# Designing a minibinder against a YicC-like C-terminal domain

The binder covers a largely helical face of its target, a bacterial endoribonuclease YicC-like C-terminal domain-containing protein. Hydrophobic side chains and small residues line this surface, with charges along its edges. The 86-residue binder meets it mainly through helices 3 and 4.

Target sequence: MWAQKTDVTEELARLRAHLDDFALTLDKGGPVGRQLDFLIQELNREVNTVAAKADDLELSQAALGAKGVLEKMREQVQNLE

Starting binder: DEEEEIEEIEEIVEEDDEDEEDEVAEEEMEATGSSDDPNVYENGRNLRRLFRKFKRILKALDKYASPELRRAILEFYLDISLIILA

In silico complex, binder last:
Amino acid sequence: MWAQKTDVTEELARLRAHLDDFALTLDKGGPVGRQLDFLIQELNREVNTVAAKADDLELSQAALGAKGVLEKMREQVQNLE
Amino acid sequence: DEEEEIEEIEEIVEEDDEDEEDEVAEEEMEATGSSDDPNVYENGRNLRRLFRKFKRILKALDKYASPELRRAILEFYLDISLIILA
């Protein structure tokens, strides 16, 4: 029996790809701030799509929380250089 | 022997192979009672794939000495985990 669950499979796959790039950027080093800022914008795009699809409170709250945390990450990435 | 254990951990982090980790995620699901919800199996796989990506990020971040970014990344990991479970 399947429940009515919001399908975010594609968003999760794209999030994982962006997280791979995040790790690779950190591994390479150098002037990472601009590239990491770009990746945070891409992560935010996927989280926004999840929030737009959300039909229940738990998913909406998790997506809103993730958006707020991405802003914290962006502020800290700017401090790296 | 300790150096071999450290090298094994580093090799696991360097490997980008998803096949073995999928099997481990399925084994970590204990079937103390039968589950009729197929989302349980997909959630486990998605959580392990997510954990692997964040583990790589946190390891790569160690050289930057940025504890506030590290904390924010851990918070993001928790929120994405909740999205998977929701």

All structures and outcomes here are model predictions, untested by experiment. Each round edits the parent sequence, meaning the best design so far. Edited residues belong to the binder, and the residues they touch belong to the target.

## Along binder helices 3 and 4

Q: Round 1 makes Lys53→Arg, Leu61→Phe and Tyr64→Trp. Lys53 forms a salt bridge with target Asp20, while Leu61 and Tyr64 rest against Leu26. What happens?

A: Predicted binding is greatly reduced, and no reliable complex emerges. Larger rings may crowd target Leu26, though no single edit can be blamed.

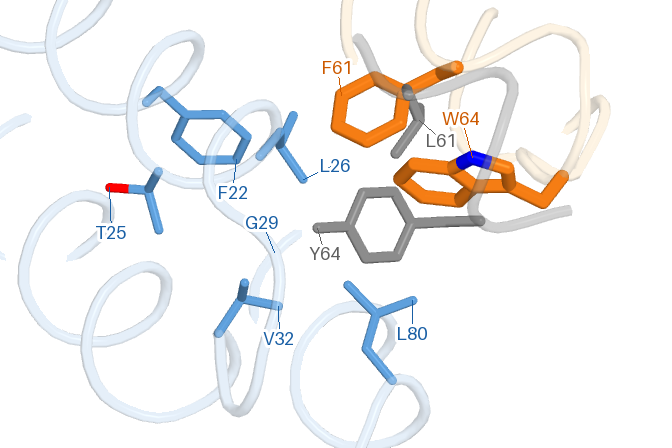
Tyr64→Trp and Leu61→Phe are laid onto the parent pose near target Leu26 and Val32, with old side chains gray, new ones orange and target residues blue. The close-ups each come from a single predicted structure, whose polar contacts are dashed; some don't hold up in repeat predictions, and the text doesn't count them.

Q: Round 2 tries Ile57→Leu, Leu61→Lys, Tyr64→Trp and Ile83→Met. Ile57 touches target Leu19, Phe22 and Ala23; Leu61 and Tyr64 touch Leu26; Ile83 meets Val50 and Leu59. How does it fare?

A: Predicted binding is sharply reduced, leaving the placement uncertain. Lysine may bring an unwelcome charge to a hydrophobic contact.

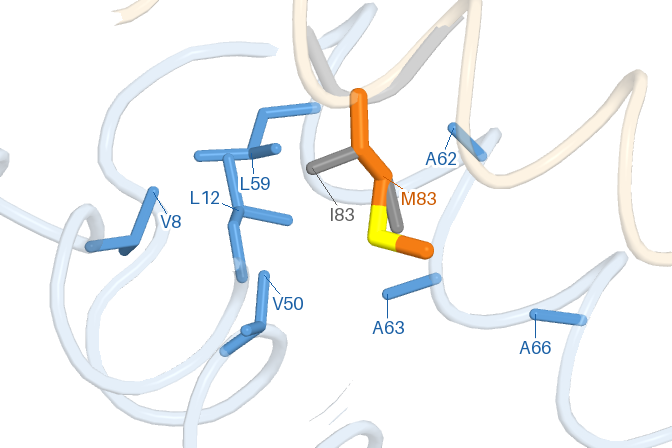
Ile83→Met is shown near target Val50, Leu59 and Ala62.

Q: Round 3 combines Phe54→Ile, Ile57→Phe, Leu69→Met and Asp79→Val. Phe54 and Ile57 share target Leu19, Leu69 touches Met73 and Val77, and Asp79 hydrogen-bonds to the Ala66 backbone. What follows?

A: Predicted binding is much reduced, with no dependable pose. Relocating an aromatic ring may spoil the fit around target Leu19.

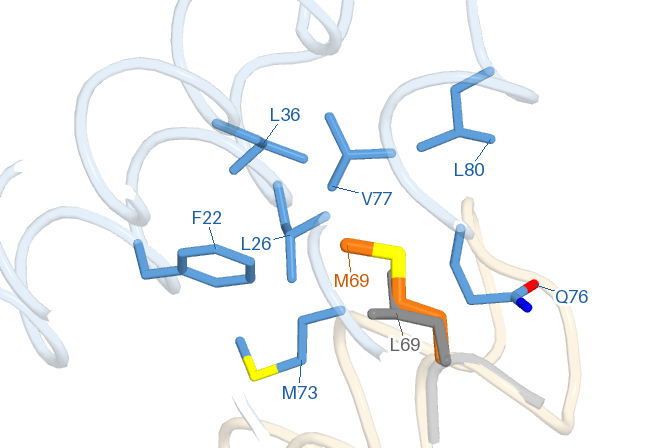
Leu69→Met is shown near target Met73, Gln76 and Val77.

Q: Round 4 brings Arg49→Gln, Arg56→Glu, Lys63→Leu and Glu75→Leu. Arg49 lies near target Arg16, Arg56 pairs with Asp20, Lys63 bonds to the Leu26 and Asp27 backbone, and Glu75 pairs with Lys72. What results?

A: Predicted binding is heavily reduced, and the model cannot place the binder confidently. Losing salt bridges and facing target Asp20 with another acid probably outweighs any relief near Arg16.

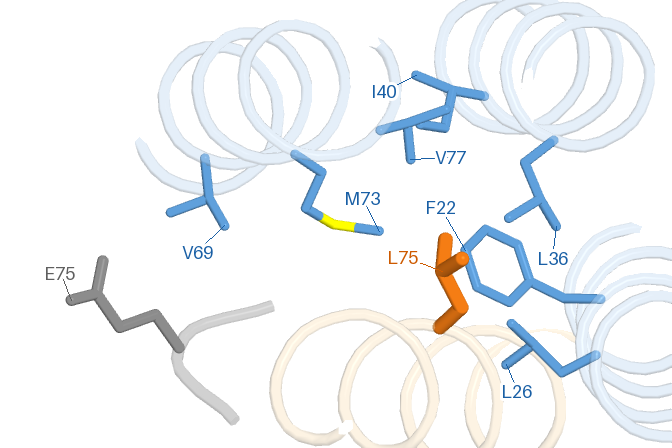
Glu75→Leu is laid onto the parent pose, with target Val69 and Met73 among the residues drawn.

## Around target Leu26 and Ala66

Q: Round 5 introduces Ile57→Trp, Tyr64→Trp, Ser66→Phe and Asp79→Tyr. The old residues respectively touch target Phe22, Leu26, Leu80 (faintly) and Ala66. What do the rings do?

A: Predicted binding is greatly reduced, without a trustworthy pose. The combined bulk may keep the helices from seating.

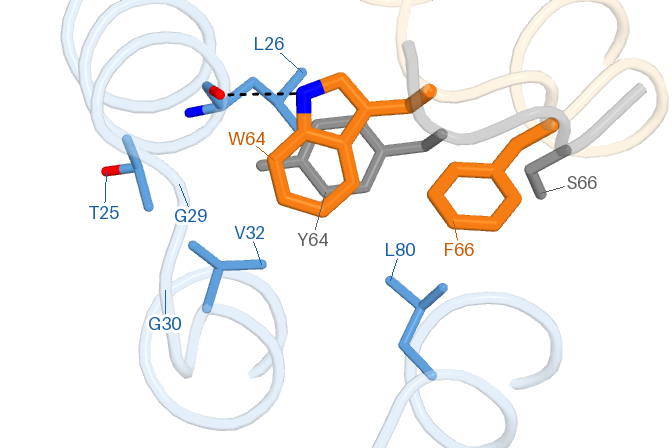
Tyr64→Trp and Ser66→Phe are shown near target Leu26, Val32 and Leu80.

Q: Round 6 makes Ala60→Gly, Glu75→Asp and Asp79→Ile. Ala60 touches target Leu26, Glu75 contacts Val69 and Lys72, and Asp79 lies against Gly65 and Ala66. What is the effect?

A: Predicted binding is reduced. Ile79 adds contact with target Ala62 and Val69 but cannot hydrogen-bond through its side chain. Gly60 only grazes Leu26, and the shorter Asp75 loses the Lys72 salt bridge. Polar links to target Lys5, Asp20 and Leu26 also vanish, so the extra packing seems poor compensation.

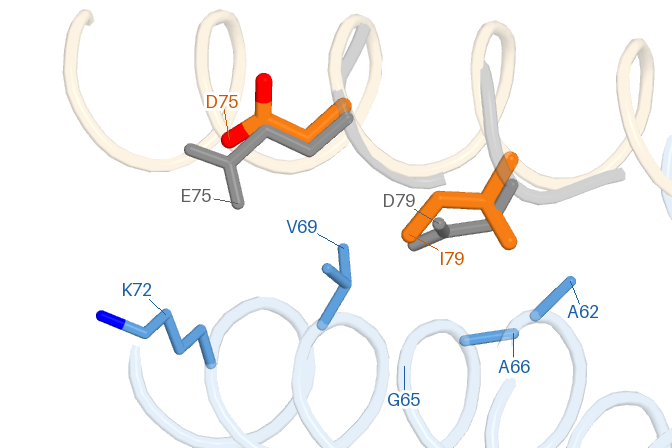
Asp79→Ile and Glu75→Asp are shown near target Ala66, Val69 and Lys72.

Q: Round 7 tests Asp37→Ser, Ile57→Val, Lys63→Arg and Tyr64→Arg. Asp37 has no lasting contact, Ile57 touches target Phe22, and Lys63 and Tyr64 bond to the Leu26 backbone. What happens?

A: Predicted binding is strongly reduced, and the pose is unresolved. Losing tyrosine's ring against target Leu26 may contribute.

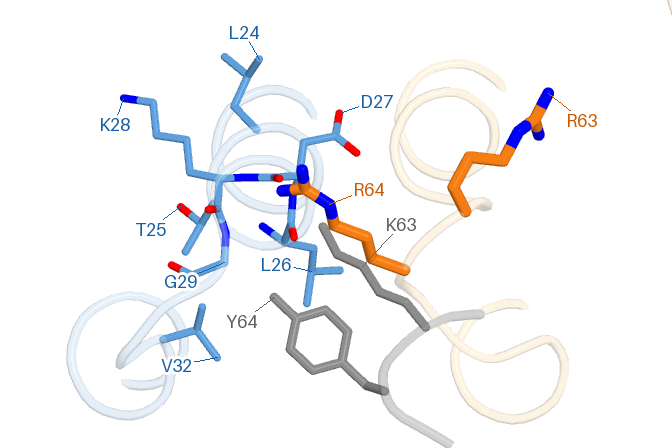
Tyr64→Arg and Lys63→Arg are laid onto the parent pose near target Leu26 and Asp27.

Q: Round 8 applies Asn46→Tyr, Ile57→Val, Glu68→Thr and Glu75→Val. Asn46 brushes target Leu12 and Arg16, Ile57 meets Leu19, Glu68 touches Gln76, and Glu75 pairs with Lys72. How does it fare?

A: Predicted binding is far reduced, with no credible placement. Valine cannot keep the salt bridge to target Lys72, which is one possible cause.

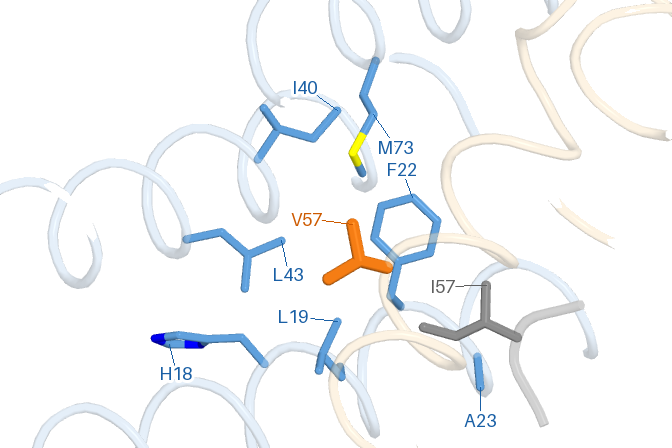
Ile57→Val is laid onto the parent pose near target Leu19, Phe22 and Ala23.

Q: Round 9 makes Leu61→Gln, Tyr64→Phe and Ile73→Leu. Leu61 and Tyr64 contact target Leu26, and Ile73 contacts Met73. What follows?

A: Predicted binding is greatly reduced, and no pose is convincing. Phenylalanine lacks tyrosine's hydrogen-bonding hydroxyl and glutamine is polar, so both may weaken the hold on target Leu26.

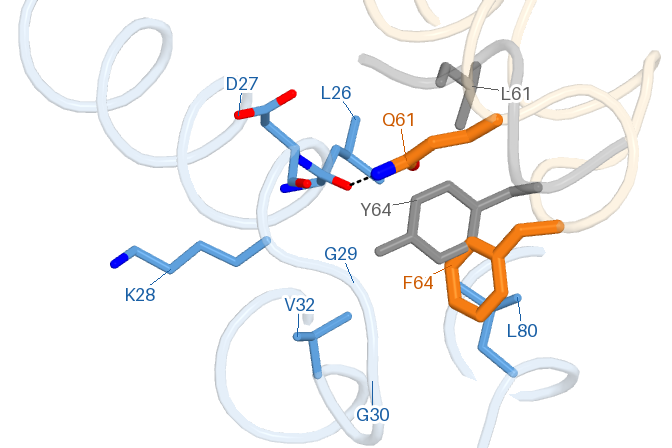
Tyr64→Phe and Leu61→Gln are shown near target Leu26, Val32 and Leu80.

Q: Round 10 tries Lys53→Ser, Arg56→Lys, Lys63→Arg and Asp79→Glu. Lys53 and Arg56 pair with target Asp20, Lys63 bonds to the Leu26 and Asp27 backbone, and Asp79 to that of Ala66. What results?

A: Predicted binding is improved, and this becomes the parent sequence. Ser53 hydrogen-bonds to target Asp20, while Lys56 keeps the salt bridge. Arg63 just brushes Asp27, and Glu79 lies against Gly65 and Ala66 without the hydrogen bond. Binder Phe76 now reaches target Leu19. A smaller residue at 53 may let the helices settle, but no edit is isolated.

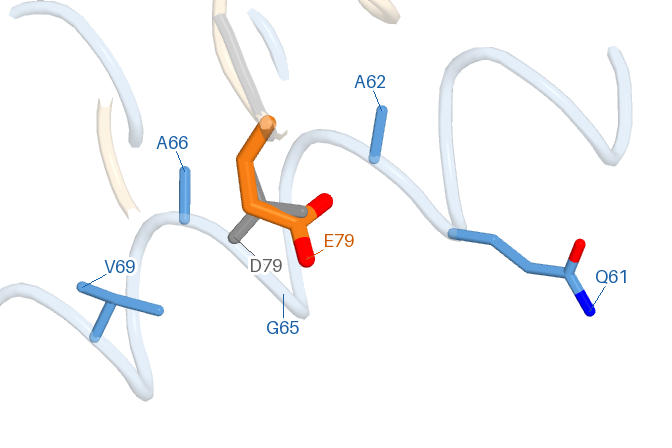
Asp79→Glu is shown near target Gly65 and Ala66.

Q: Round 11 combines Asn46→Gln, Ile57→Val and Phe76→Leu. Asn46 skims target Leu12 and Arg16, Ile57 touches Leu19, Phe22 and Ala23, and Phe76 reaches Leu19, Leu43, Val47 and the helix bearing Met73. What is the effect?

A: Predicted binding is improved, so all three edits enter the parent sequence. Gln46 contacts target Leu12 and hydrogen-bonds to Arg16, probably through its longer reach. Val57 keeps its partners, and binder Ala60 gains target Ala23. Leu76 retains Ala66, Val69, Leu70 and Met73 but gives up the others. Since Val57 also appears in rounds 7 and 8, its value seems to depend on the accompanying edits.

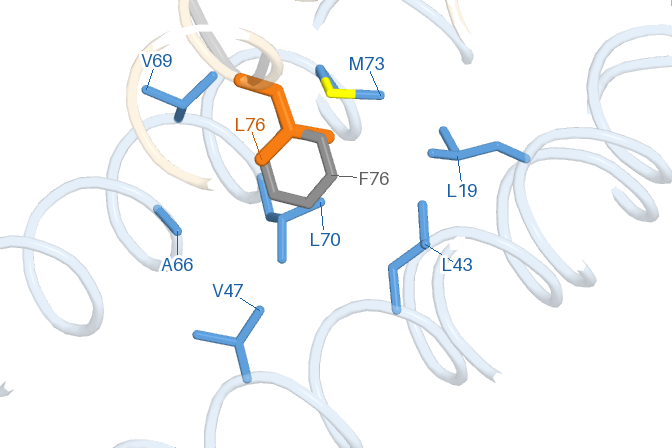
Phe76→Leu is shown among target Leu43, Val47, Leu70 and Met73.

Q: Round 12 makes Glu5→Leu, Ile9→Leu and Tyr64→Arg. The first two have no stable target contact; Tyr64 touches Leu26 and Leu80. What happens?

A: Predicted binding is reduced. Arg64 bonds to the backbone of target Leu26 and Gly30 and touches Gly29, but no longer packs against either leucine. That loss is the likely cause, although the helix 1 edits, still without contacts, could affect folding.

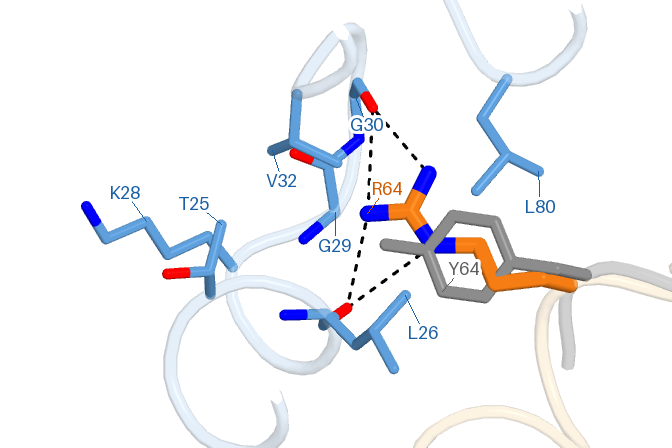
Tyr64→Arg is shown near target Leu26, Gly30 and Leu80.

## The binder's C-terminal end and its neighbors

Q: Round 13 brings Leu76→Ala, Glu79→Arg and Leu85→Ser. Leu76 touches target Leu70 and Met73, Glu79 covers Gly65 and Ala66, and Leu85 grazes Lys5. How does it fare?

A: Predicted binding is sharply reduced, with the placement in doubt. Alanine probably leaves a gap in the hydrophobic center.

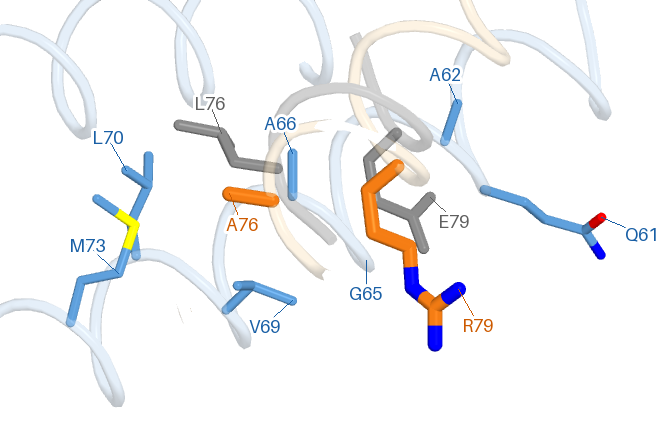
Leu76→Ala and Glu79→Arg are shown near target Gly65, Ala66 and Leu70.

Q: Round 14 tests Asn39→Asp, Leu61→Asn, Ile80→Leu and Ala86→Glu. The old residues respectively touch target Lys5, Leu26, Leu15, and Glu58 with Leu59. What follows?

A: Predicted binding is greatly reduced. Asp39, Asn61 and Leu80 keep only faint contact, while Glu86 sits near the target's acidic Asp56 and Glu58. Looser packing and charge repulsion probably both matter.

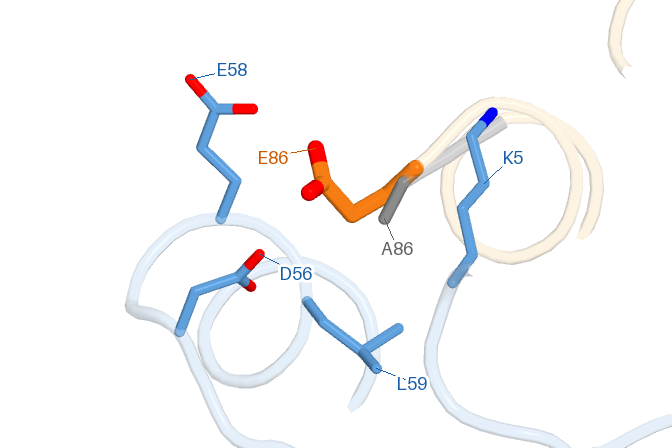
Ala86→Glu is shown near target Lys5, Asp56 and Glu58.

Q: Round 15 applies Ser53→Trp, Arg63→Tyr, Ile84→Met and Leu85→Glu. Ser53 bonds to target Asp20, Arg63 now forms a salt bridge with Asp27, Ile84 touches Leu12, and Leu85 brushes Lys5. What results?

A: Predicted binding is heavily reduced, and no reliable pose remains. Tryptophan may crowd target Leu19, and tyrosine cannot supply the salt bridge.

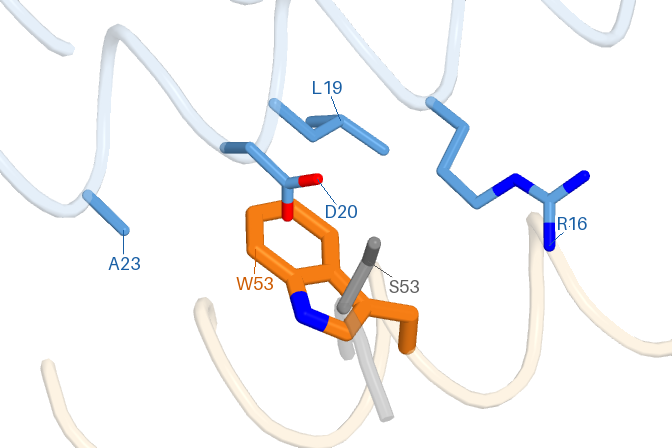
Ser53→Trp is shown near target Arg16, Leu19 and Asp20.

Q: Round 16 makes Arg63→Gly, Tyr64→Ser, Glu79→Met and Ile83→Ala. The old residues respectively meet target Asp27, Leu26, Gly65, and Val50 with Leu59. What is the effect?

A: Predicted binding is much reduced, leaving the complex ill defined. Shrinking side chains at both ends of the interface probably removes too much contact.

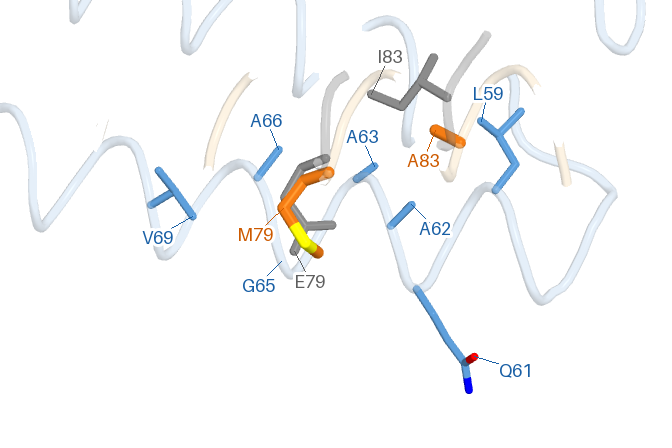
Glu79→Met and Ile83→Ala are shown near target Leu59, Ala62 and Gly65.

Q: Round 17 tries Ala60→Val, Ile84→Glu, Leu85→Ala and Ala86→Val. Ala60 touches target Ala23 and Leu26, Ile84 meets Leu12, Leu85 skims Lys5, and Ala86 contacts Glu58 and Leu59. What happens?

A: Predicted binding is strongly reduced, without a dependable pose. Valine may overfill position 60, and glutamate seems ill suited to target Leu12.

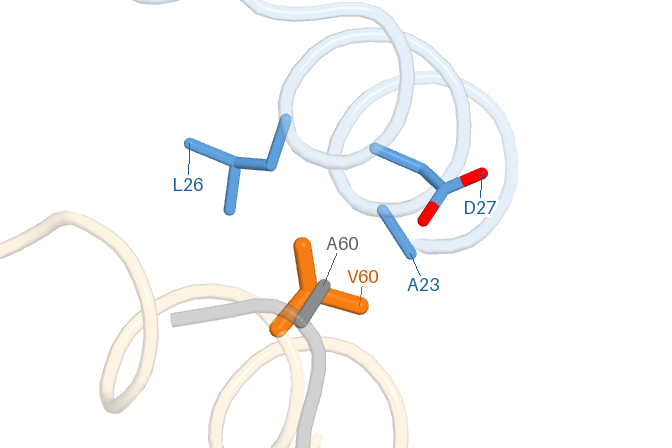
Ala60→Val is shown near target Ala23, Leu26 and Asp27.

Q: Round 18 combines Ser53→Lys, Arg63→Tyr, Glu68→Leu and Glu79→Leu. The old residues respectively contact target Asp20, Asp27, Gln76, and Gly65 with Ala66. How does it fare?

A: Predicted binding is greatly reduced, and the placement is unclear. Lys53 is accommodated in the starting design, so the other edits, which all remove charges, may matter more.

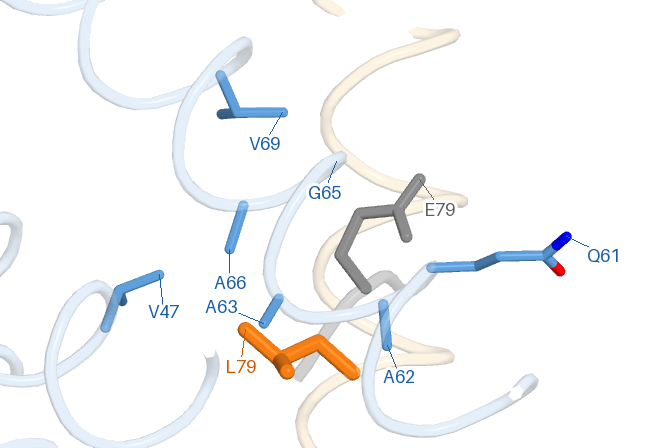
Glu79→Leu is shown near target Ala62, Gly65 and Ala66.

Q: Round 19 makes Leu76→Phe, Glu79→Trp and Ile84→Asn. Leu76 touches target Val69 and Leu70, Glu79 covers Gly65 and Ala66, and Ile84 meets Leu12 and bonds to Lys5 through its backbone. What follows?

A: Predicted binding is sharply reduced. Phe76 regains target Leu43 and Val47 but loses Val69, and Trp79 adds Ala62. Asn84 loses the Lys5 bond, and binder Gln46 leaves target Leu12. Added bulk may shift the helices, though the contacts do not fully explain so large a drop.

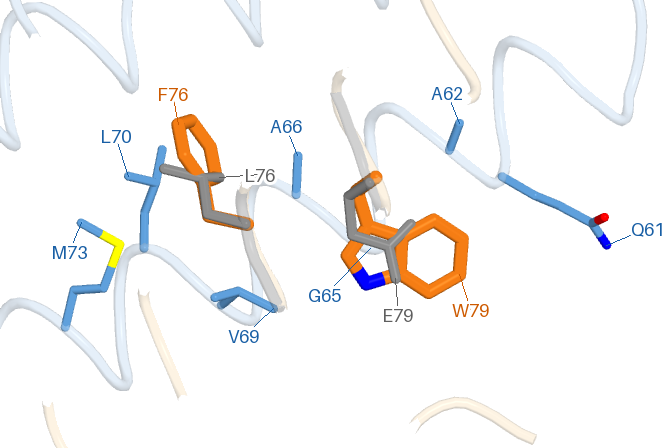
Leu76→Phe and Glu79→Trp are shown near target Ala62, Ala66 and Leu70.

## The whole interface

The best design comes from round 11. It carries Asn46→Gln, Lys53→Ser, Arg56→Lys, Ile57→Val, Lys63→Arg, Phe76→Leu and Asp79→Glu. Its interface is confidently modelled, and its predicted binding is improved over the start.

Final binder: DEEEEIEEIEEIVEEDDEDEEDEVAEEEMEATGSSDDPNVYENGRQLRRLFRSFKKVLKALDRYASPELRRAILELYLEISLIILA

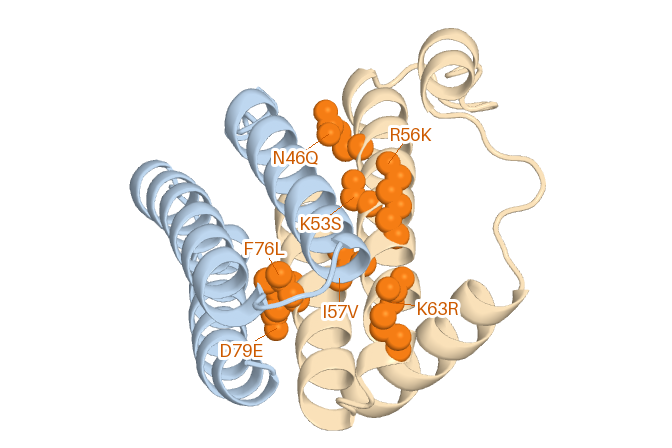
The final complex shows the target in pale blue, the binder in pale orange and side chains that differ from the start as orange spheres.

Because the edits come in groups, preferences at single positions remain inferences. The predictions favor a hydrophobic center of well-fitted side chains. On binder helix 3, Phe54, Val57, Ala60 and Leu61 cover the target from Leu19 to Leu26, and Tyr64 adds both a ring and a hydrogen bond. On helix 4, Leu69, Ile73 and Leu76 surround target Met73, while Ile80, Ile83 and Ile84 meet Leu15, Leu59 and Leu12.

At the edges, the predictions favor polar partners: binder Gln46 for target Arg16, Ser53 and Lys56 for Asp20, Arg63 for Asp27, and Glu75 for Lys72. Binder position 79 is acidic in every parent sequence. The predictions argue against piling on large rings, making hydrophobic contacts polar, trimming positions 76 or 83 to alanine, and placing acids beside target Asp20 or Glu58.